# An antibody Fv against a winged helix-turn-helix regulator

The starting design is an antibody Fv directed at a winged helix-turn-helix transcriptional regulator from unclassified Chloroflexota, possibly a single domain of it. Every structure and outcome here is predicted, with no measurements involved.

Target: MKQLVLDNVAHRVWLGAEEILLTPREFAVLSYLIRYTGRLVTDTELLSVIWGSDDVIGDAALRTVIKRLRRKLGDDPKHPRYITTVWGHGYRFERQIE

Starting design: VH: QVQLKESGPGLVAPSQSLSITCTVSGFSLRSHEINWVRQPPEKGLEWLGMIFVEGDTDYNSALKSRLSITKDNSKSQVFLKMNSLQTDDTARYYCAMSSYQVDLQYWGQGTLVTVSA VL: NIMMTQSPSSLAVSAGEKVTMSCKSSQSVSERHIISLFLAWYQQKPGQSPKLLIYWGYNRASGVPDRFTGSGSGTDFTLTINSVQTEDLAVYYCHQSFNGQTFGGGTKLEIK

Computed backbone of the complex, before any changes:
Amino acid sequence: MKQLVLDNVAHRVWLGAEEILLTPREFAVLSYLIRYTGRLVTDTELLSVIWGSDDVIGDAALRTVIKRLRRKLGDDPKHPRYITTVWGHGYRFERQIE
Amino acid sequence: QVQLKESGPGLVAPSQSLSITCTVSGFSLRSHEINWVRQPPEKGLEWLGMIFVEGDTDYNSALKSRLSITKDNSKSQVFLKMNSLQTDDTARYYCAMSSYQVDLQYWGQGTLVTVSA
Amino acid sequence: NIMMTQSPSSLAVSAGEKVTMSCKSSQSVSERHIISLFLAWYQQKPGQSPKLLIYWGYNRASGVPDRFTGSGSGTDFTLTINSVQTEDLAVYYCHQSFNGQTFGGGTKLEIK
């Protein structure tokens, strides 16, 4: 299984040897979820921290970012290795087991 | 200018409870977490726990039954409560700021708590 | 419960010398298929609060001089000071935030 590497200073991400190109918003969401791996992070928390209190584009923008992250990570939302949707609540970055 | 300041009781009798307030400025508790760390005299650092942006917490498993961390975002204050103090709980208690981007970046001066009869 | 073991417990060197200190974790401080290192290093000068030096294994915090470098992976981590200055007199702590948070016991650096 390929390793996912984040450089928080340079805002760069690799999956194995291949660099994955993320937008600033995609990087911020991924970095947030990884930082708190195993913790349920609500839609409200992500929107507040990443989009700020003045962002009116809300839930649709977040869903779009999550969809793009899953595609770029090769993640299947029905059988997620990285990002699990907790319906009605938010998202969790899964601990990587054996 | 980021600042954190701990305010505590100084002296506490054994078996009593400790309450410390961390007052912060220069950042928002709606975007940053607060951690509590203590340091007994002439000893190392011990993480006590933290409070996340949404108010949920994580605690040092060895101390979890005695700890409670809460906050008031509008007052920019975080509260540590610790029950059943003993003499080996004597330490300097720090609050420190973290975020998803950086570990414990800013620390208060710490407040000395002495547990003595 | 991840234990962090630092060595040596103390050392003394002359200014300008290279210093290397070790931190070992009882378990990996990263996810199996994610190299997002949850390891940091802190400096505590006498009478002061700790100061963040290195986060995420190797990223220098703002204002930290280039002489400080972090390295390592898995369970073995190193802080290196390439040319020690007199103001580097301190205790250095490693710290993991992968599962709970744990500090190492510290390495005391003295300057001759």

Numbering is sequential along each chain. Binder residues are labeled heavy or light; all others belong to the target.

Heavy Tyr100 in CDR-H3 lies against Ser31, Tyr32, Arg35, Tyr36, Val49 and Ile50, a mostly helical patch. In CDR-H2, heavy Phe52 rests on Tyr36 and Arg39, and heavy Asp56 forms a salt bridge with Arg39. Light CDR-L1 meets the target's C-terminal stretch, while CDR-L2 touches Asn8 and Val9.

## Heavy E54L

In terms of predicted binding, heavy E54L improves on the start. Heavy Glu54 sits near the similarly charged Glu45, whereas leucine packs against both Glu45 and Thr44. Relief of repulsion probably outweighs two contacts lost at Tyr36. This becomes the best design so far.

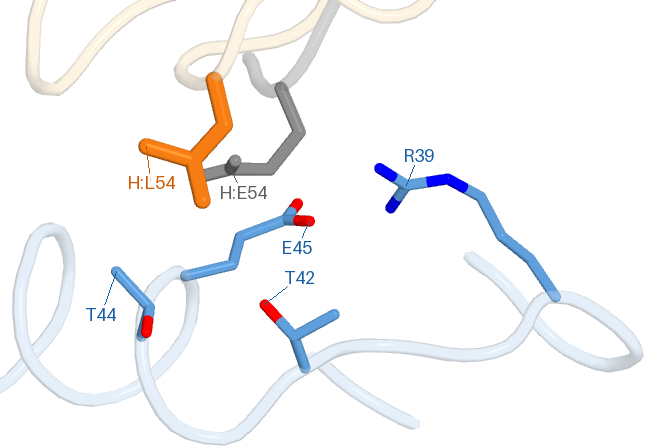
Heavy E54L near Thr44 and Glu45, with the old side chain gray, the new one orange and target residues blue. Dashes in these pictures mark polar contacts in a single prediction; the text follows the consensus of the predictions, so the two can differ.

## Heavy V53T/S99G

For heavy V53T/S99G, predicted binding is far lower, and the mutant is dropped. Heavy Val53 contacts Glu45 and Val49, while heavy Ser99 only grazes Arg35 and Tyr36. Added polarity or a looser CDR-H3 could be responsible, but no reliable pose emerges.

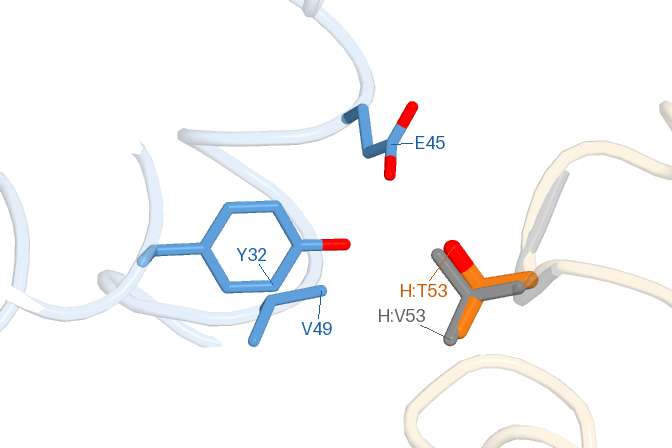
Heavy V53T, laid onto the earlier pose, near Glu45 and Val49.

## Heavy Y100P, light E31T

The computed call for heavy Y100P with light E31T is greatly weakened binding, so neither stays. Proline removes the ring covering the helical patch, and threonine cannot keep light Glu31's salt bridge to Arg95. The model cannot place this mutant with confidence.

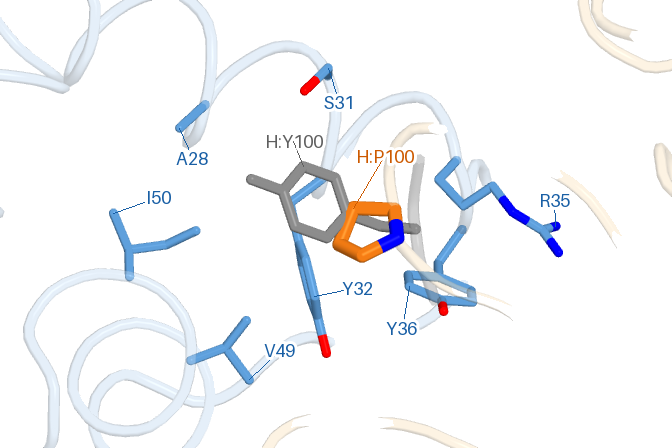
Heavy Y100P beside Tyr32, Arg35, Tyr36 and Val49.

## Heavy S99T, light E31L

The model gives heavy S99T with light E31L improved binding, and both carry forward. Light Leu31 gives up the Arg95 salt bridge and a hydrogen bond to Gln96's backbone, but adds Phe93 to its packing partners. Heavy Thr99 merely brushes Tyr36. Nonpolar contact may explain the gain, though neither mutation is isolated.

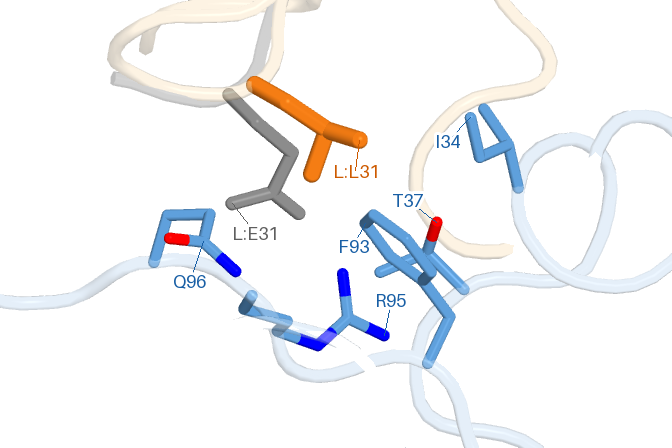
Light E31L near Thr37, Phe93 and Arg95.

## Heavy V53P

Modeling suggests that heavy V53P costs the binder affinity, so valine stays. Both residues pack against Val49, leaving the decline unexplained by contacts. Proline may constrain CDR-H2 unfavorably.

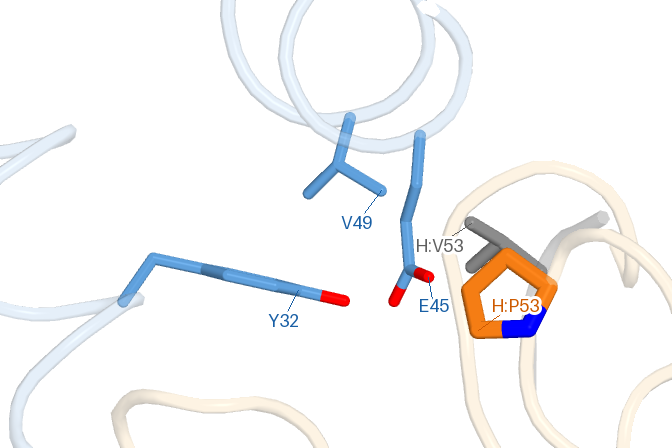
Heavy V53P near Tyr32, Glu45 and Val49.

## Heavy V53P, light H33Y

Heavy V53P with light H33Y renders the binder less potent in prediction, and is discarded. Light Tyr33 keeps histidine's Met1 contact and backbone hydrogen bond to Leu4 but loses Gln3. Since the proline is unfavorable alone, tyrosine's contribution is unclear.

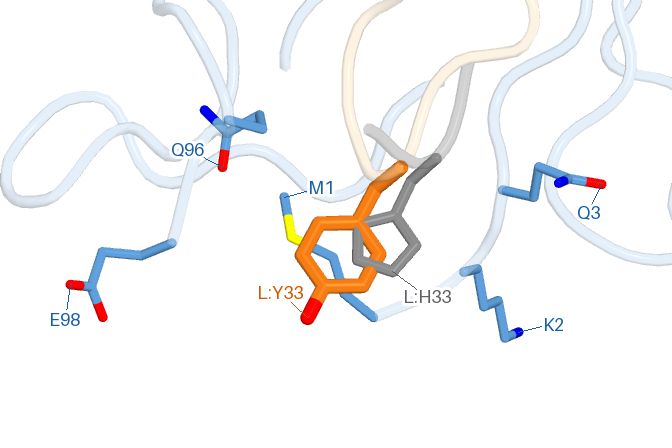
Light H33Y near Met1 and Gln3.

## Heavy V53P/Y100I

In predicted binding, heavy V53P/Y100I is a step back from the best design so far. Isoleucine retains only Tyr32 and Val49 from tyrosine's broad footprint. New contacts, including a salt bridge from heavy Glu33 to Arg35, apparently fail to offset the two mutations.

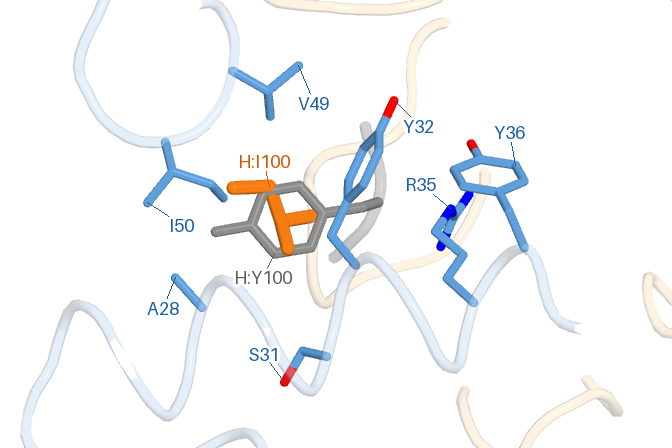
Heavy Y100I beside Tyr32, Tyr36 and Val49.

## Heavy F52W/Y100S, light I34W/S97Q

For heavy F52W/Y100S with light I34W/S97Q, computed binding falls sharply, and all four are dropped. The mutations remove the central ring, enlarge two packing residues and replace light Ser97, which hydrogen-bonds to Arg35. Without a dependable pose, their effects cannot be separated.

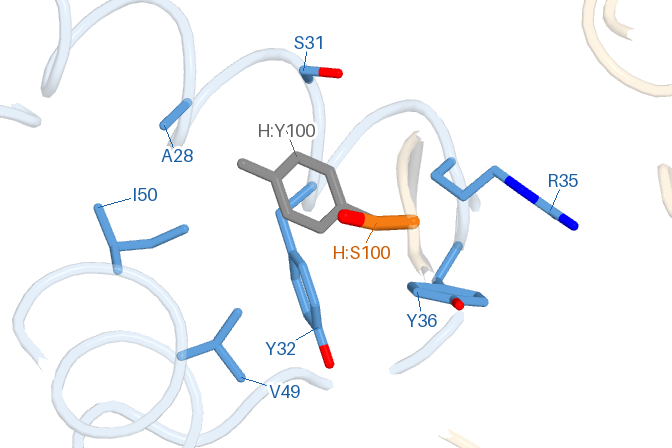
Heavy Y100S, laid onto the earlier pose, near Tyr32, Arg35 and Tyr36.

## Heavy R30V/Y100S, light I34V/I35Q

The predicted call for heavy R30V/Y100S with light I34V/I35Q is much weaker binding, so the mutant is set aside. Heavy Ser100 reaches only Tyr32. Heavy Val30 and light Gln35 gain backbone hydrogen bonds to Ser48 and Leu4 respectively, but these probably cannot replace the ring's packing.

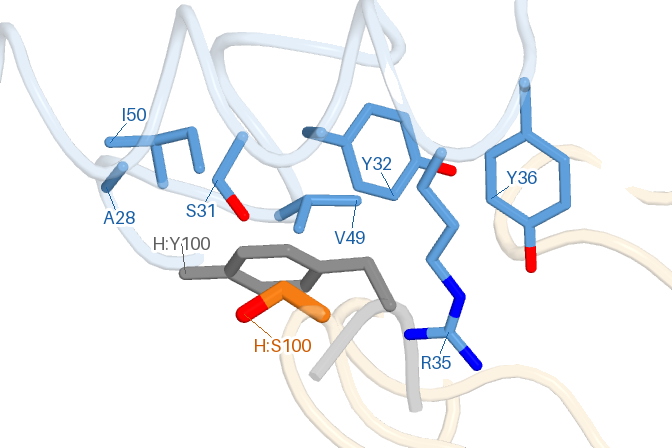
Heavy Y100S beside Tyr32, Val49 and Ile50.

## Heavy F52R/D56S, light H33F/F98A

The model shows severely impaired binding for heavy F52R/D56S with light H33F/F98A, and none carries forward. Heavy Arg52 puts positive charge beside Arg39 just as heavy Ser56 gives up the salt bridge to it, a likely electrostatic penalty. Light Phe33 also lacks histidine's backbone bond to Leu4.

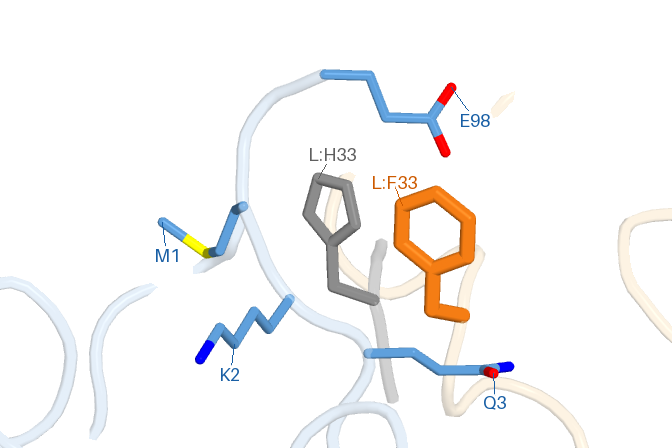
Light H33F near Met1 and Gln3.

## Heavy Q101E, light L31S/H33Y/L37P

Modeling suggests that the binder gains affinity with heavy Q101E and light L31S/H33Y/L37P, making this the best design so far. The pose shifts. Light Tyr33 now nestles among Leu4, Ile34, Tyr82, Phe93 and Gln96, and its backbone hydrogen-bonds to Leu6. Heavy Glu101 hydrogen-bonds to His11, which glutamine only skims.

Light Ser31 sheds leucine's packing, and light Pro37 makes no lasting contact. They may help reshape CDR-L1, since the same tyrosine does not reach this largely hydrophobic site in the earlier H33Y mutant. No single mutation can be credited.

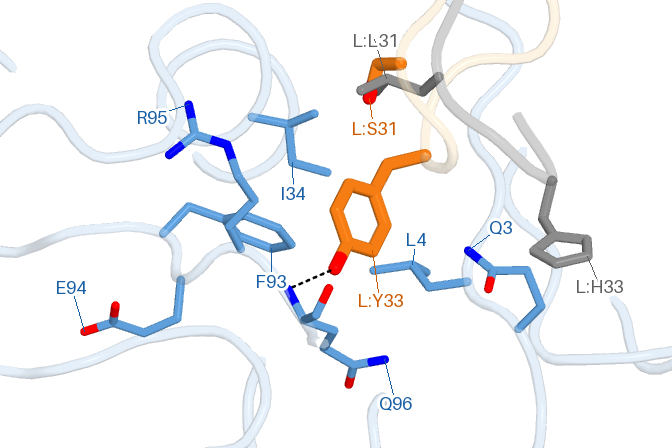
Light H33Y and L31S near Leu4, Ile34 and Phe93, with the old binder laid onto the new pose.

## Heavy L54I, light Y33D/I34L/N59R

Heavy L54I with light Y33D/I34L/N59R is predicted to make the binder far less potent, and is not kept. Light Asp33 holds only Gln96, abandoning the hydrophobic site and the Leu6 backbone bond. The other three positions keep their partners, so aspartate is the likeliest cause.

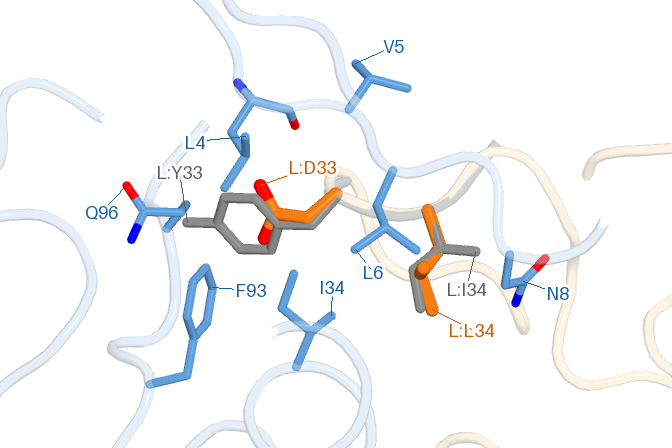
Light Y33D and I34L near Leu4, Leu6, Ile34 and Phe93.

## Heavy Y100I

In modeled binding, heavy Y100I falls behind the best design so far, so tyrosine stays. Isoleucine packs only on Tyr32. With the mutation now isolated, it appears that hydrophobicity alone cannot replace the ring's reach.

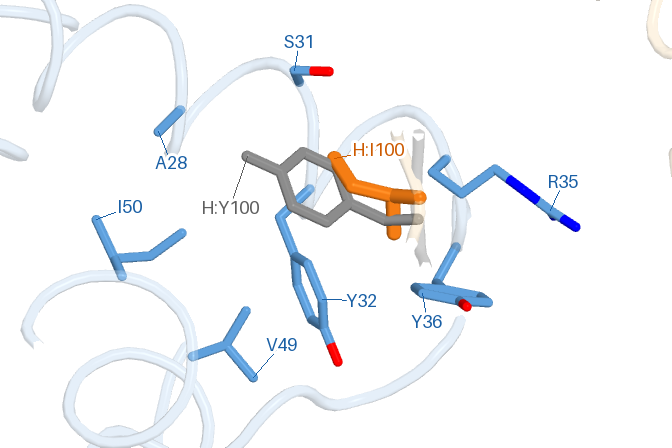
Heavy Y100I beside Tyr32, Arg35, Tyr36 and Ile50.

## Heavy F52Q, light W56Q

For heavy F52Q with light W56Q, expected binding is much lower, and both are dropped. Heavy Gln52 scarcely reaches Tyr36 and Arg39, and light Gln56 only skims Asn8 and Val9. Heavy Tyr100 also loses Arg35 and Tyr36, suggesting that one or both replaced rings help seat it.

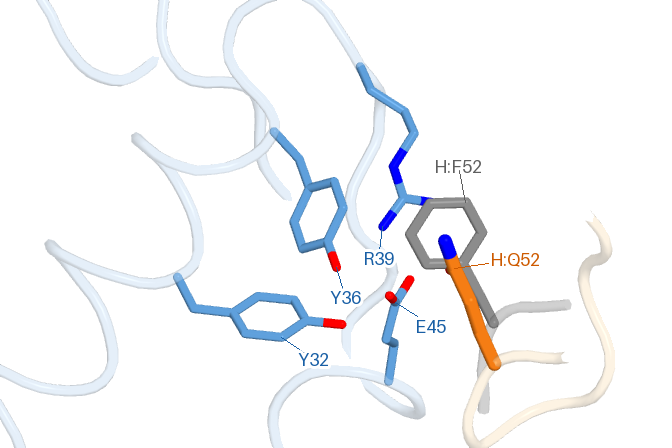
Heavy F52Q near Tyr36 and Arg39.

## Heavy D103Y, light W56T

The computed call for heavy D103Y with light W56T is substantially weakened binding, so neither is retained. Heavy position 103 only grazes Arg35 with either residue, although the mutation removes a nearby negative charge. Light Thr56 keeps Val9 but loses Asn8. These small contact changes do not fully explain the drop.

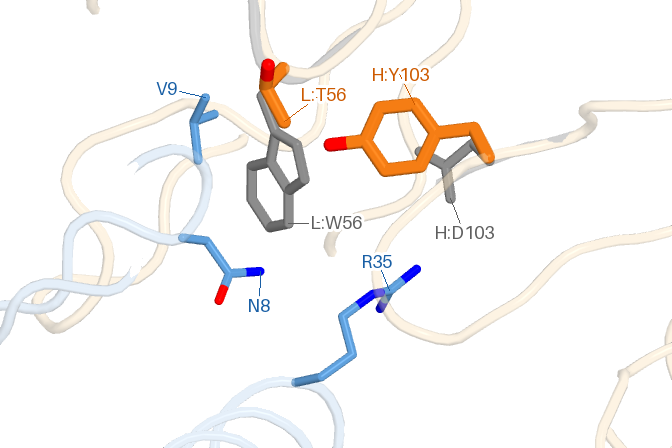
Light W56T and heavy D103Y near Asn8, Val9 and Arg35.

## Heavy R30V/V53A/E101W, light F38V

The model reports strongly impaired binding for heavy R30V/V53A/E101W with light F38V, and the mutant is discarded. Heavy Trp101 trades the His11 hydrogen bond for packing on Asn8, His11 and Phe27. Meanwhile heavy Val30 loses the backbone bond to Ser48, heavy Ala53 hardly reaches Val49, and light Val38 and heavy Tyr100 both lose packing on Arg35. Together, these losses probably outweigh the added surface.

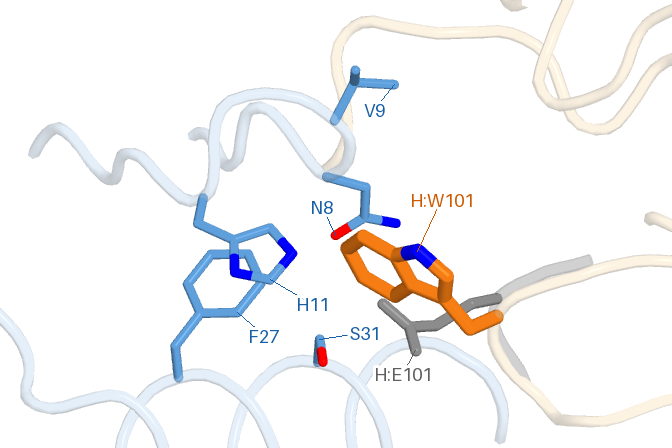
Heavy E101W near Asn8, His11 and Phe27.

## The final design

The best design overall carries heavy E54L/S99T/Q101E and light E31S/H33Y/L37P. It is predicted to bind far better than the start, with a confidently modeled interface.

Final design: VH: QVQLKESGPGLVAPSQSLSITCTVSGFSLRSHEINWVRQPPEKGLEWLGMIFVLGDTDYNSALKSRLSITKDNSKSQVFLKMNSLQTDDTARYYCAMSTYEVDLQYWGQGTLVTVSA VL: NIMMTQSPSSLAVSAGEKVTMSCKSSQSVSSRYIISPFLAWYQQKPGQSPKLLIYWGYNRASGVPDRFTGSGSGTDFTLTINSVQTEDLAVYYCHQSFNGQTFGGGTKLEIK

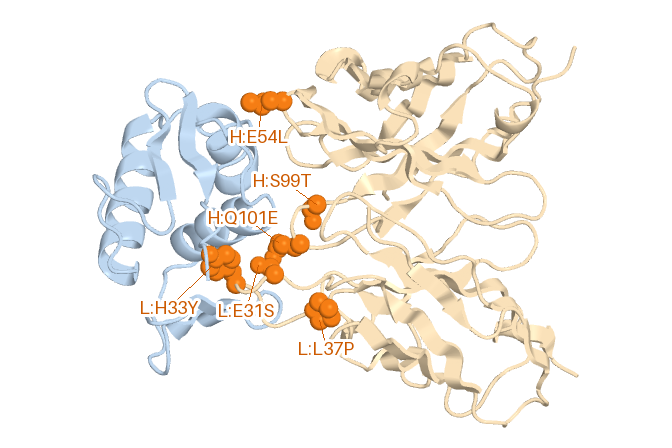
The final complex, with the target pale blue, the binder pale orange and side chains that differ from the start as orange spheres.

## What this target wants

The predictions favor broad aromatic contacts: heavy Tyr100 across the helical patch, and light Tyr33 among Leu4, Ile34 and Phe93 when CDR-L1 can place it there. Heavy Phe52 on Tyr36 and Arg39, and light Trp56 on Asn8 and Val9, appear to support them, though the evidence comes from combined mutations.

Around these, the models favor heavy Val53 against Val49, an uncharged packing residue such as leucine at heavy 54 beside Glu45, heavy Asp56 paired with Arg39, and a hydrogen-bond partner for His11 at heavy 101. They disfavor shrinking the aromatic side chains, proline at heavy 53, and new like charges beside Arg39 or an acid at heavy 54.